A minibinder on a formyl transferase domain from Thalassobaculum

The surface covered by this 91-residue minibinder was formed mainly by two helical stretches and their adjoining loops, where aliphatic and aromatic side chains lay among acidic residues and arginines. It belonged to a formyl transferase N-terminal domain-containing protein from Thalassobaculum. All structures and binding effects described here were computed, and none was measured.

Target sequence: MARPILLLSDMVSGAALADMIEAADPGREVAVVTSRQALDGVFREAGPQRPVEARLIGFFTGVLVPRRYLAALRPAPMNFHPGTPDYPGKHALAFALHDRAPEFGVTAHVMVPRVDSGPIVAVSRFAVPAGSPEAWLRYRTFRSGFALFRRLLPALLGPDDPPVLPDAGWSDRDCSERAFQDLKASAG

Starting binder sequence: MSLREIVRQLFRAFLRFYRDGSETINGTRVVEFEFEINGRPVVFAARISPSEINLLRDDDDDDDDEDEIAFFAFKQFFDQVEDEIEEYMDD

Modelled complex:
Amino acid sequence: MARPILLLSDMVSGAALADMIEAADPGREVAVVTSRQALDGVFREAGPQRPVEARLIGFFTGVLVPRRYLAALRPAPMNFHPGTPDYPGKHALAFALHDRAPEFGVTAHVMVPRVDSGPIVAVSRFAVPAGSPEAWLRYRTFRSGFALFRRLLPALLGPDDPPVLPDAGWSDRDCSERAFQDLKASAG
Amino acid sequence: MSLREIVRQLFRAFLRFYRDGSETINGTRVVEFEFEINGRPVVFAARISPSEINLLRDDDDDDDDEDEIAFFAFKQFFDQVEDEIEEYMDD
């Protein structure tokens, strides 16, 4: 029996990724979880003696997964971050635009309690032409995320944890909500 | 009606409108979708701005896929109404 997949995402992404999973592995149980309230429901009966036997995959999600839920999951949960490892945090794209970054991308990583800090499994990168509109960057990041998910899908469907990249690591760049508010306040 | 079915039906309607190329209102095309979620009629409107869609294209030609651009445009619309749809799904 293959483990269920829990997709933690917005509704459109989750529906499309669920369809991709079904096409690749017909009969796989997939649930799309779009809110913290729905996530809490999944873990209502979880505890030390009752793990949640599902692969949780976050995809461009703002929903935080508490440490106690991460500890209850089997196998290790995964996350797709809309940003390269140079830009950990909620506002990665905004800081990449501010920096005029010549490239951007998506990072697939093991989900750990600290946001955007777990072992990195894969990075998809693309060039960002000077002066690219924010809308273009959002679209290309979204597109890159789906392509990376498709590339990793065989590993995500398998029983084992995907192999990590031993030489990849996150920067210490602060792309947090607070840092973003400070950035906006200084623009003038 | 399931989340996946709702998304599929809305995207199909959006895509037909997106590709139709019919007239605009002030340079923006508006289409209304009417359907039923869990016994309740709902109407949503999508706004498609050709100038905003063109921002997504790459001048360097080629690996742009119009279906992928349309899907992203649909997602941007859907995100604006996602909370309302989720409310109708709670039975």

In the starting model, the binder's first helix lay against target residues from Met11 to Glu22, its second met the stretch from Pro133 to Arg140, and its third spanned both regions. Each mutant was made from the template, meaning the best design up to that point, and compared with it.

Checked in silico, Asp79 to Glu in the third helix looked like a wash. The aspartate had sat near the like charge of target Asp10, whereas the glutamate made no steady contact. Any relief of repulsion may have been offset by losses elsewhere, including a hydrogen bond from binder Glu82 to the backbone of target Met11. Aspartate was retained.

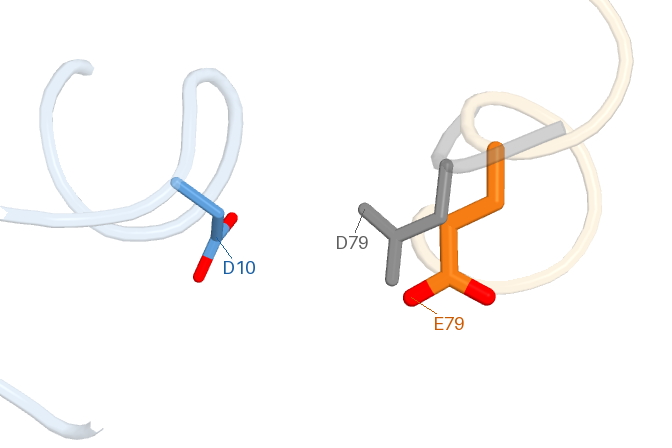
Asp79 to Glu beside target Asp10, with the old side chain in gray, the new one in orange and target residues in blue. In every panel, a dashed line is a polar contact in that particular model; the text follows the consensus of the predictions, so the two can differ.

Ile69 to Leu, also in the third helix, likely favored complex formation, and this mutant became the template. Both side chains rested against target Tyr139, while binder Arg4 and Val7 gained contact with target Met11. Leucine, which branches farther from the backbone, may have suited the helix better while preserving the hydrophobic fit.

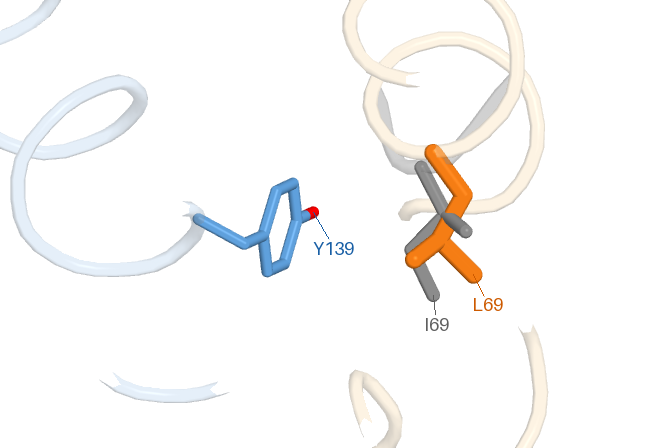
Ile69 to Leu with target Tyr139.

Phe72 to Met, computed against this template, was strongly negative for binding and was discarded. From the third helix, the ring had touched target Arg138, Tyr139 and Phe142; methionine reached only the aromatic residues. A flexible chain was probably a poor replacement for a broad, rigid ring in this patch.

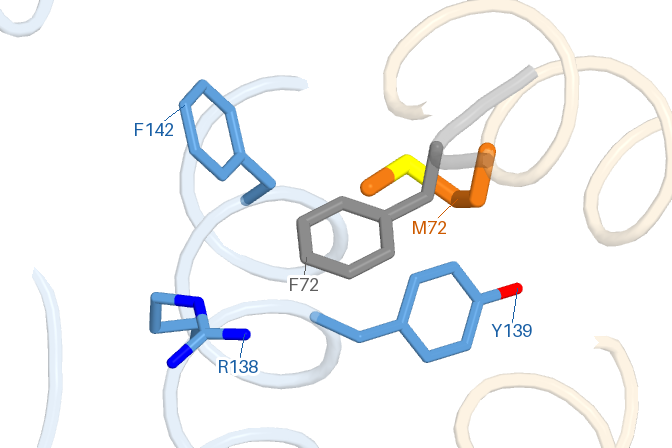
Phe72 to Met with target Arg138, Tyr139 and Phe142.

Glu52 to Val in the second helix looked like a large downgrade in silico. Neither residue contacted the target steadily, but nearby binder Leu56 lost its packing against target Ala135 and Tyr139. The effect was presumably indirect, perhaps because β-branched valine is less suited to a helix.

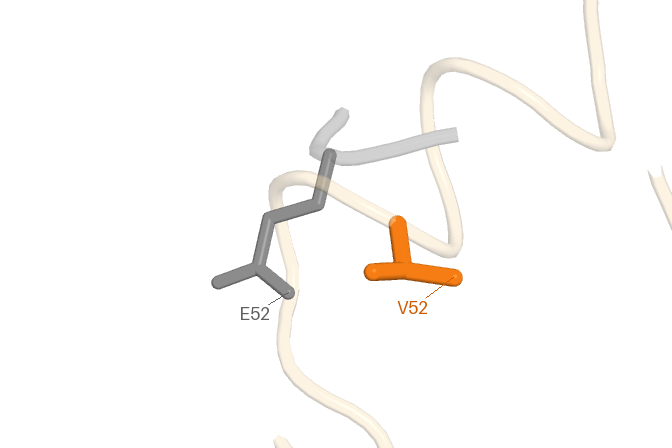
Glu52 to Val, with no target residue near enough to draw.

Glu68 to Phe in the third helix likely left complex formation unaffected and was not adopted. Glutamate had packed against target Tyr139 and Arg143 and formed a salt bridge with the latter. Phenylalanine kept both neighbors and added target Phe142 and Phe146, suggesting an even trade of charge pairing for nonpolar contact.

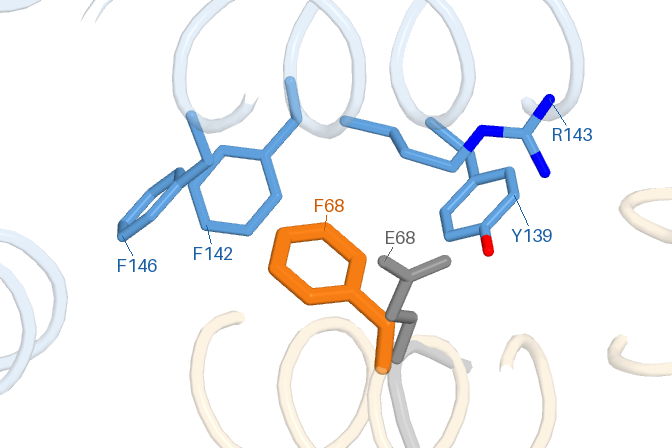
Glu68 to Phe with target Tyr139, Phe142, Arg143 and Phe146.

For Leu69 to Phe, the computed outcome was strongly negative for binding. Where leucine had rested on target Tyr139, the larger ring only grazed it, and binder Asp65 lost a salt bridge to target Arg143. The site apparently accommodated a medium aliphatic side chain more readily than an aromatic one, and leucine stayed.

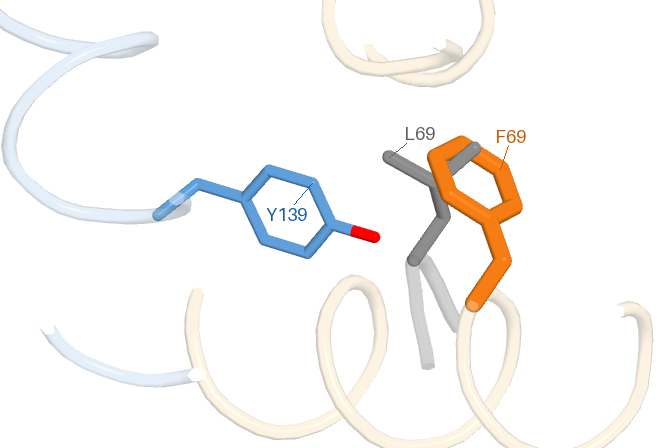
Leu69 to Phe with target Tyr139.

Pro50 to Phe in the second helix looked like an upgrade in silico and was carried into the template. Neither residue made steady contact with the target, but the binder shifted, and its Glu52 now packed against target Ala135 and paired with target Arg138. Removing proline's backbone constraint may have let the helix settle differently; the contacts revealed no role for the new ring itself.

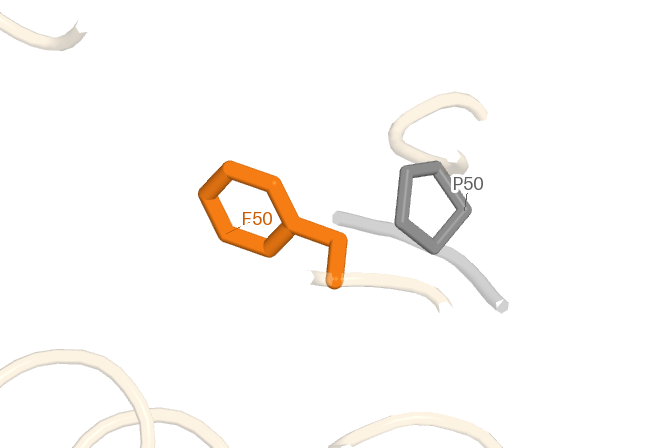
Pro50 to Phe, with the old binder laid onto the new pose and no target residue near enough to draw.

Arg8 to Tyr in the first helix likely disfavored complex formation. Arginine had formed salt bridges with target Asp19 and Glu22, while tyrosine lay against target Ala15 and Asp19 and hydrogen-bonded to the latter. A neutral hydroxyl seemed unable to replace a positive charge facing this acidic pair.

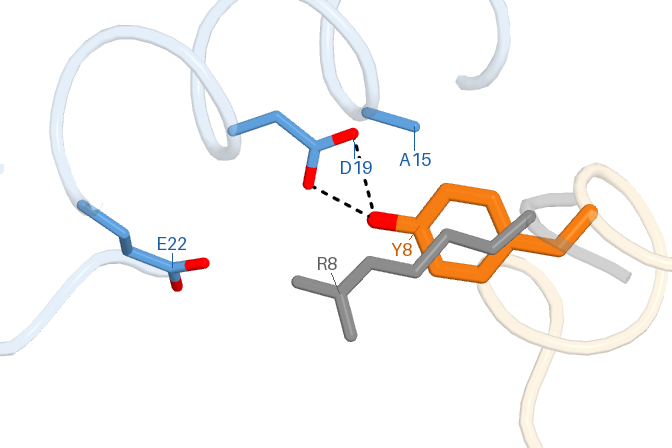
Arg8 to Tyr with target Ala15, Asp19 and Glu22.

Asp59 to Val in the second helix was computed to be negative for binding. Aspartate had only brushed target Arg143, and valine gained packing against target Trp136. However, the bridge from binder Glu52 to target Arg138 disappeared, as did the contact of binder Ile53 with target Tyr139. The new contact may have come at the expense of the helix's seating or of a useful negative charge.

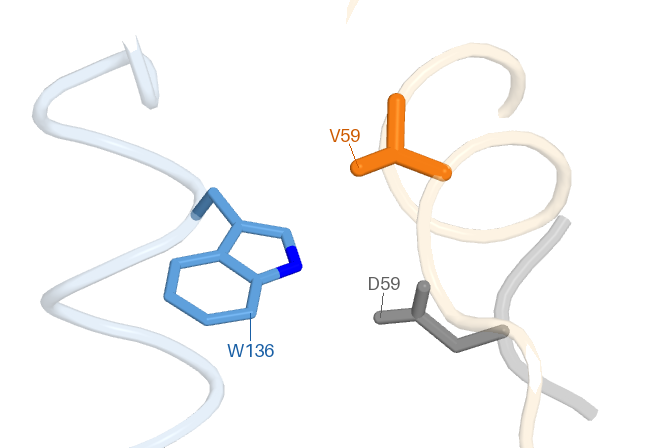
Asp59 to Val with target Trp136, the old binder laid onto the new pose.

Glu52 to Val, checked in silico on the template that now carried Phe50, looked like a downgrade. This time glutamate had a salt bridge with target Arg138 to lose. Valine kept the contact with target Ala135 and added Trp136, but its poor showing in both backgrounds suggested a cost beyond the missing charge.

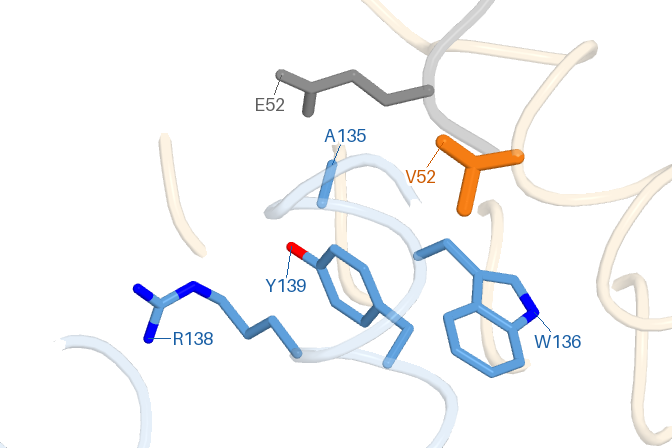
Glu52 to Val with target Ala135, Trp136, Arg138 and Tyr139.

Glu82 to Asp in the third helix likely worked against complex formation. A marginal contact with target Met11 vanished and the binder shifted, losing the packing of its Ile53 on target Tyr139. So faint a local contact hardly explained the result, although aspartate's lower helix propensity may have contributed.

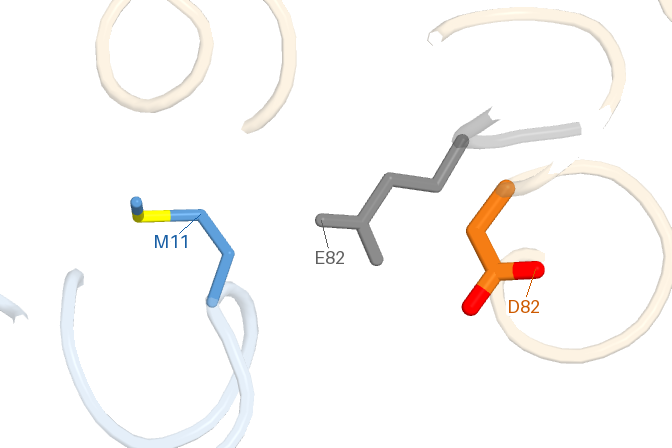
Glu82 to Asp with target Met11.

Leu56 to Asn in the second helix, computed against the template, came out negative for binding. Asparagine kept leucine's contact with target Tyr139 and also reached Trp136, but binder Ile53 and Gln76 lost their respective packing and hydrogen bond to that tyrosine. A polar amide probably covered this aromatic surface less well than a hydrocarbon chain.

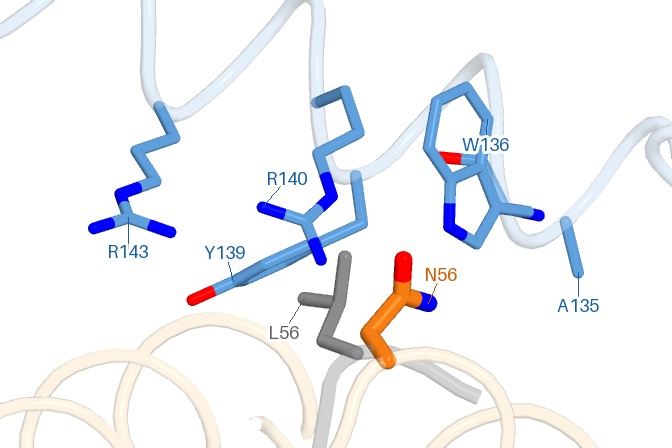
Leu56 to Asn with target Ala135, Trp136, Tyr139, Arg140 and Arg143.

Phe74 to Asn in the third helix looked like a severe downgrade in silico. The ring had packed against target Val12, and the mutant could not be placed reliably on the target, so its contacts were unknown. Phenylalanine may have supported the binder's own fold as well as this hydrophobic contact.

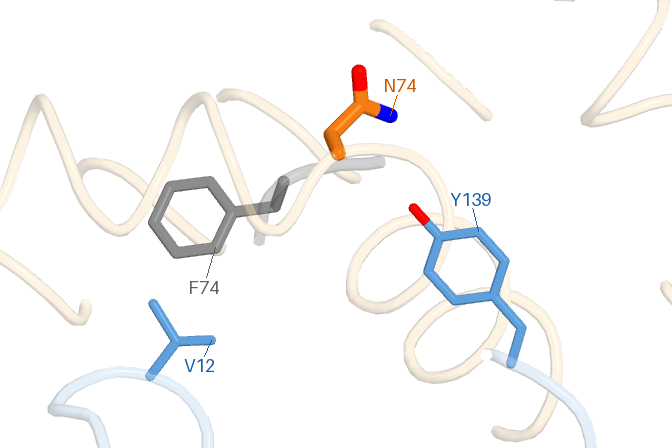
Phe74 to Asn with target Val12 and Tyr139, the mutant laid onto the template's pose.

Val7 to Met in the first helix likely disfavored complex formation. Valine had sat against target Ala15, whereas methionine reached target Met11 and Val12 instead, and binder Arg4 exchanged its contact with target Ala18 for one with Met11. The compact side chain appeared to fit better where the helices approached each other.

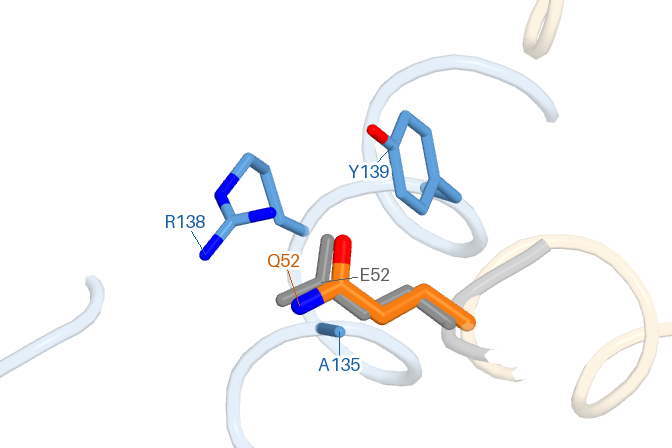
Val7 to Met with target Met11, Val12 and Ala15.

For Leu3 to Met, one turn earlier, the computed outcome was flat for binding, and the template stood. Both residues packed against target Met11, which seemed to accept either nonpolar partner.

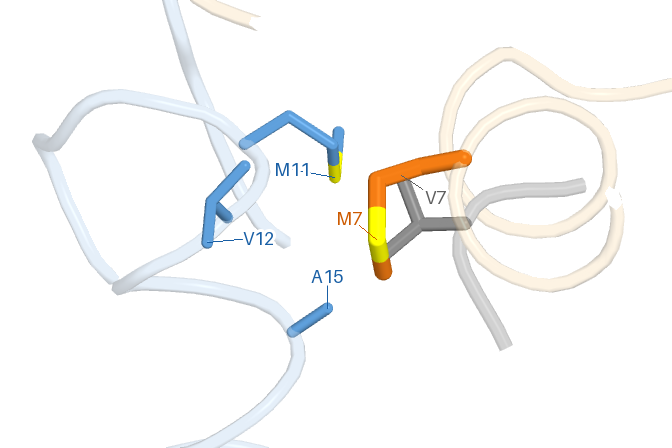
Leu3 to Met with target Met11.

Glu52 to Gln looked like a wash in silico, and glutamate was kept. Glutamine preserved the packing against target Ala135 without the salt bridge to Arg138. That bridge therefore seemed dispensable, and valine's penalty more plausibly arose from its shape or nonpolar character.

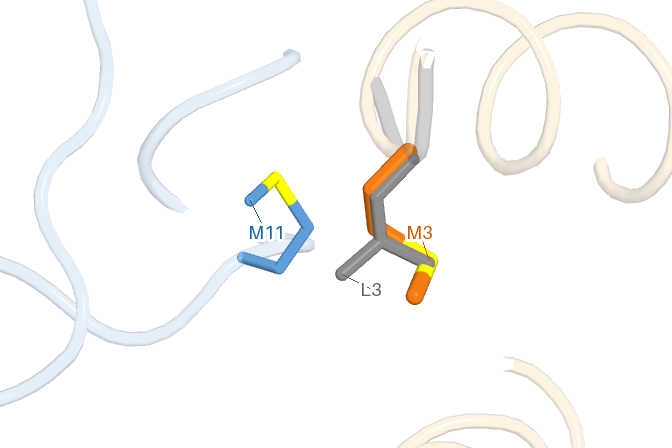
Glu52 to Gln with target Ala135, Arg138 and Tyr139.

Asp59 to Glu likely left complex formation unchanged and was not adopted. The faint contact with target Arg143 gave way to no steady contact at all. Taken with the valine mutant, this suggested that an acidic side chain suited the position even without touching the target.

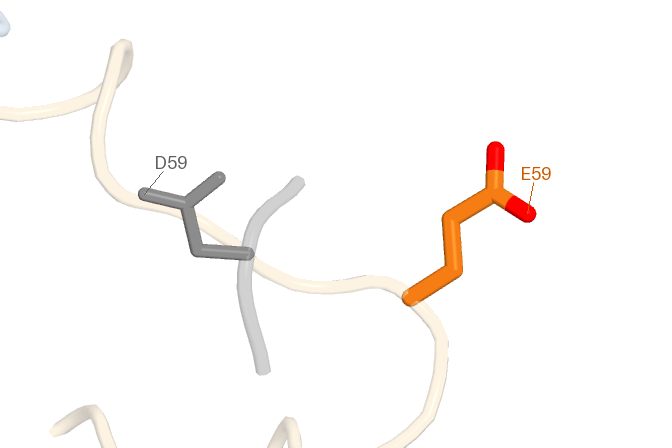
Asp59 to Glu, with the old binder laid onto the new pose and no target residue near enough to draw.

The best design carried two substitutions, Ile69 to Leu and Pro50 to Phe. It was predicted to bind far better than the starting design, with a confidently modelled interface.

Final binder sequence: MSLREIVRQLFRAFLRFYRDGSETINGTRVVEFEFEINGRPVVFAARISFSEINLLRDDDDDDDDEDELAFFAFKQFFDQVEDEIEEYMDD

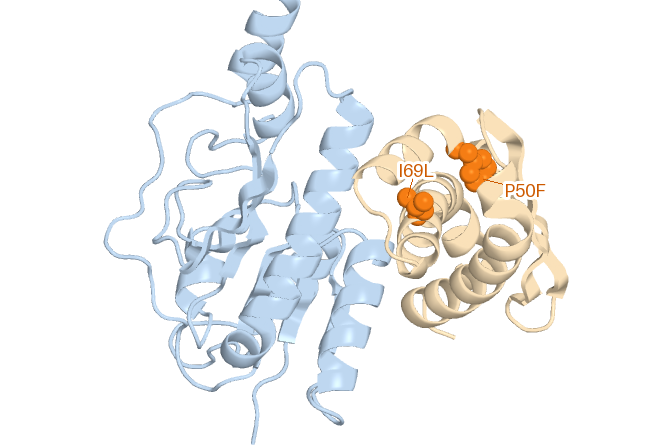
The final complex, with the target in pale blue, the binder in pale orange and the substituted side chains Phe50 and Leu69 as orange spheres.

The predictions favored a hydrophobic center with complementary charges at its edge. Binder Phe71, Phe74 and Phe78 gathered around target Val12, and Phe72 met target Tyr139 and Phe142; the rings tested, at 72 and 74, were costly to replace. Leucine was preferred at binder positions 56 and 69, compact valine at 7, and phenylalanine over proline at 50, although neither 50 nor 69 contacted the target steadily in the final model. Binder Arg4 and Arg8 matched target Asp19 and Glu22, whereas the salt bridges from binder positions 52 and 68 could be traded away. The predictions argued against valine at 52 or 59, extra bulk at 7 or 69, asparagine at 56 or 74, tyrosine at 8 and a shortened side chain at 82.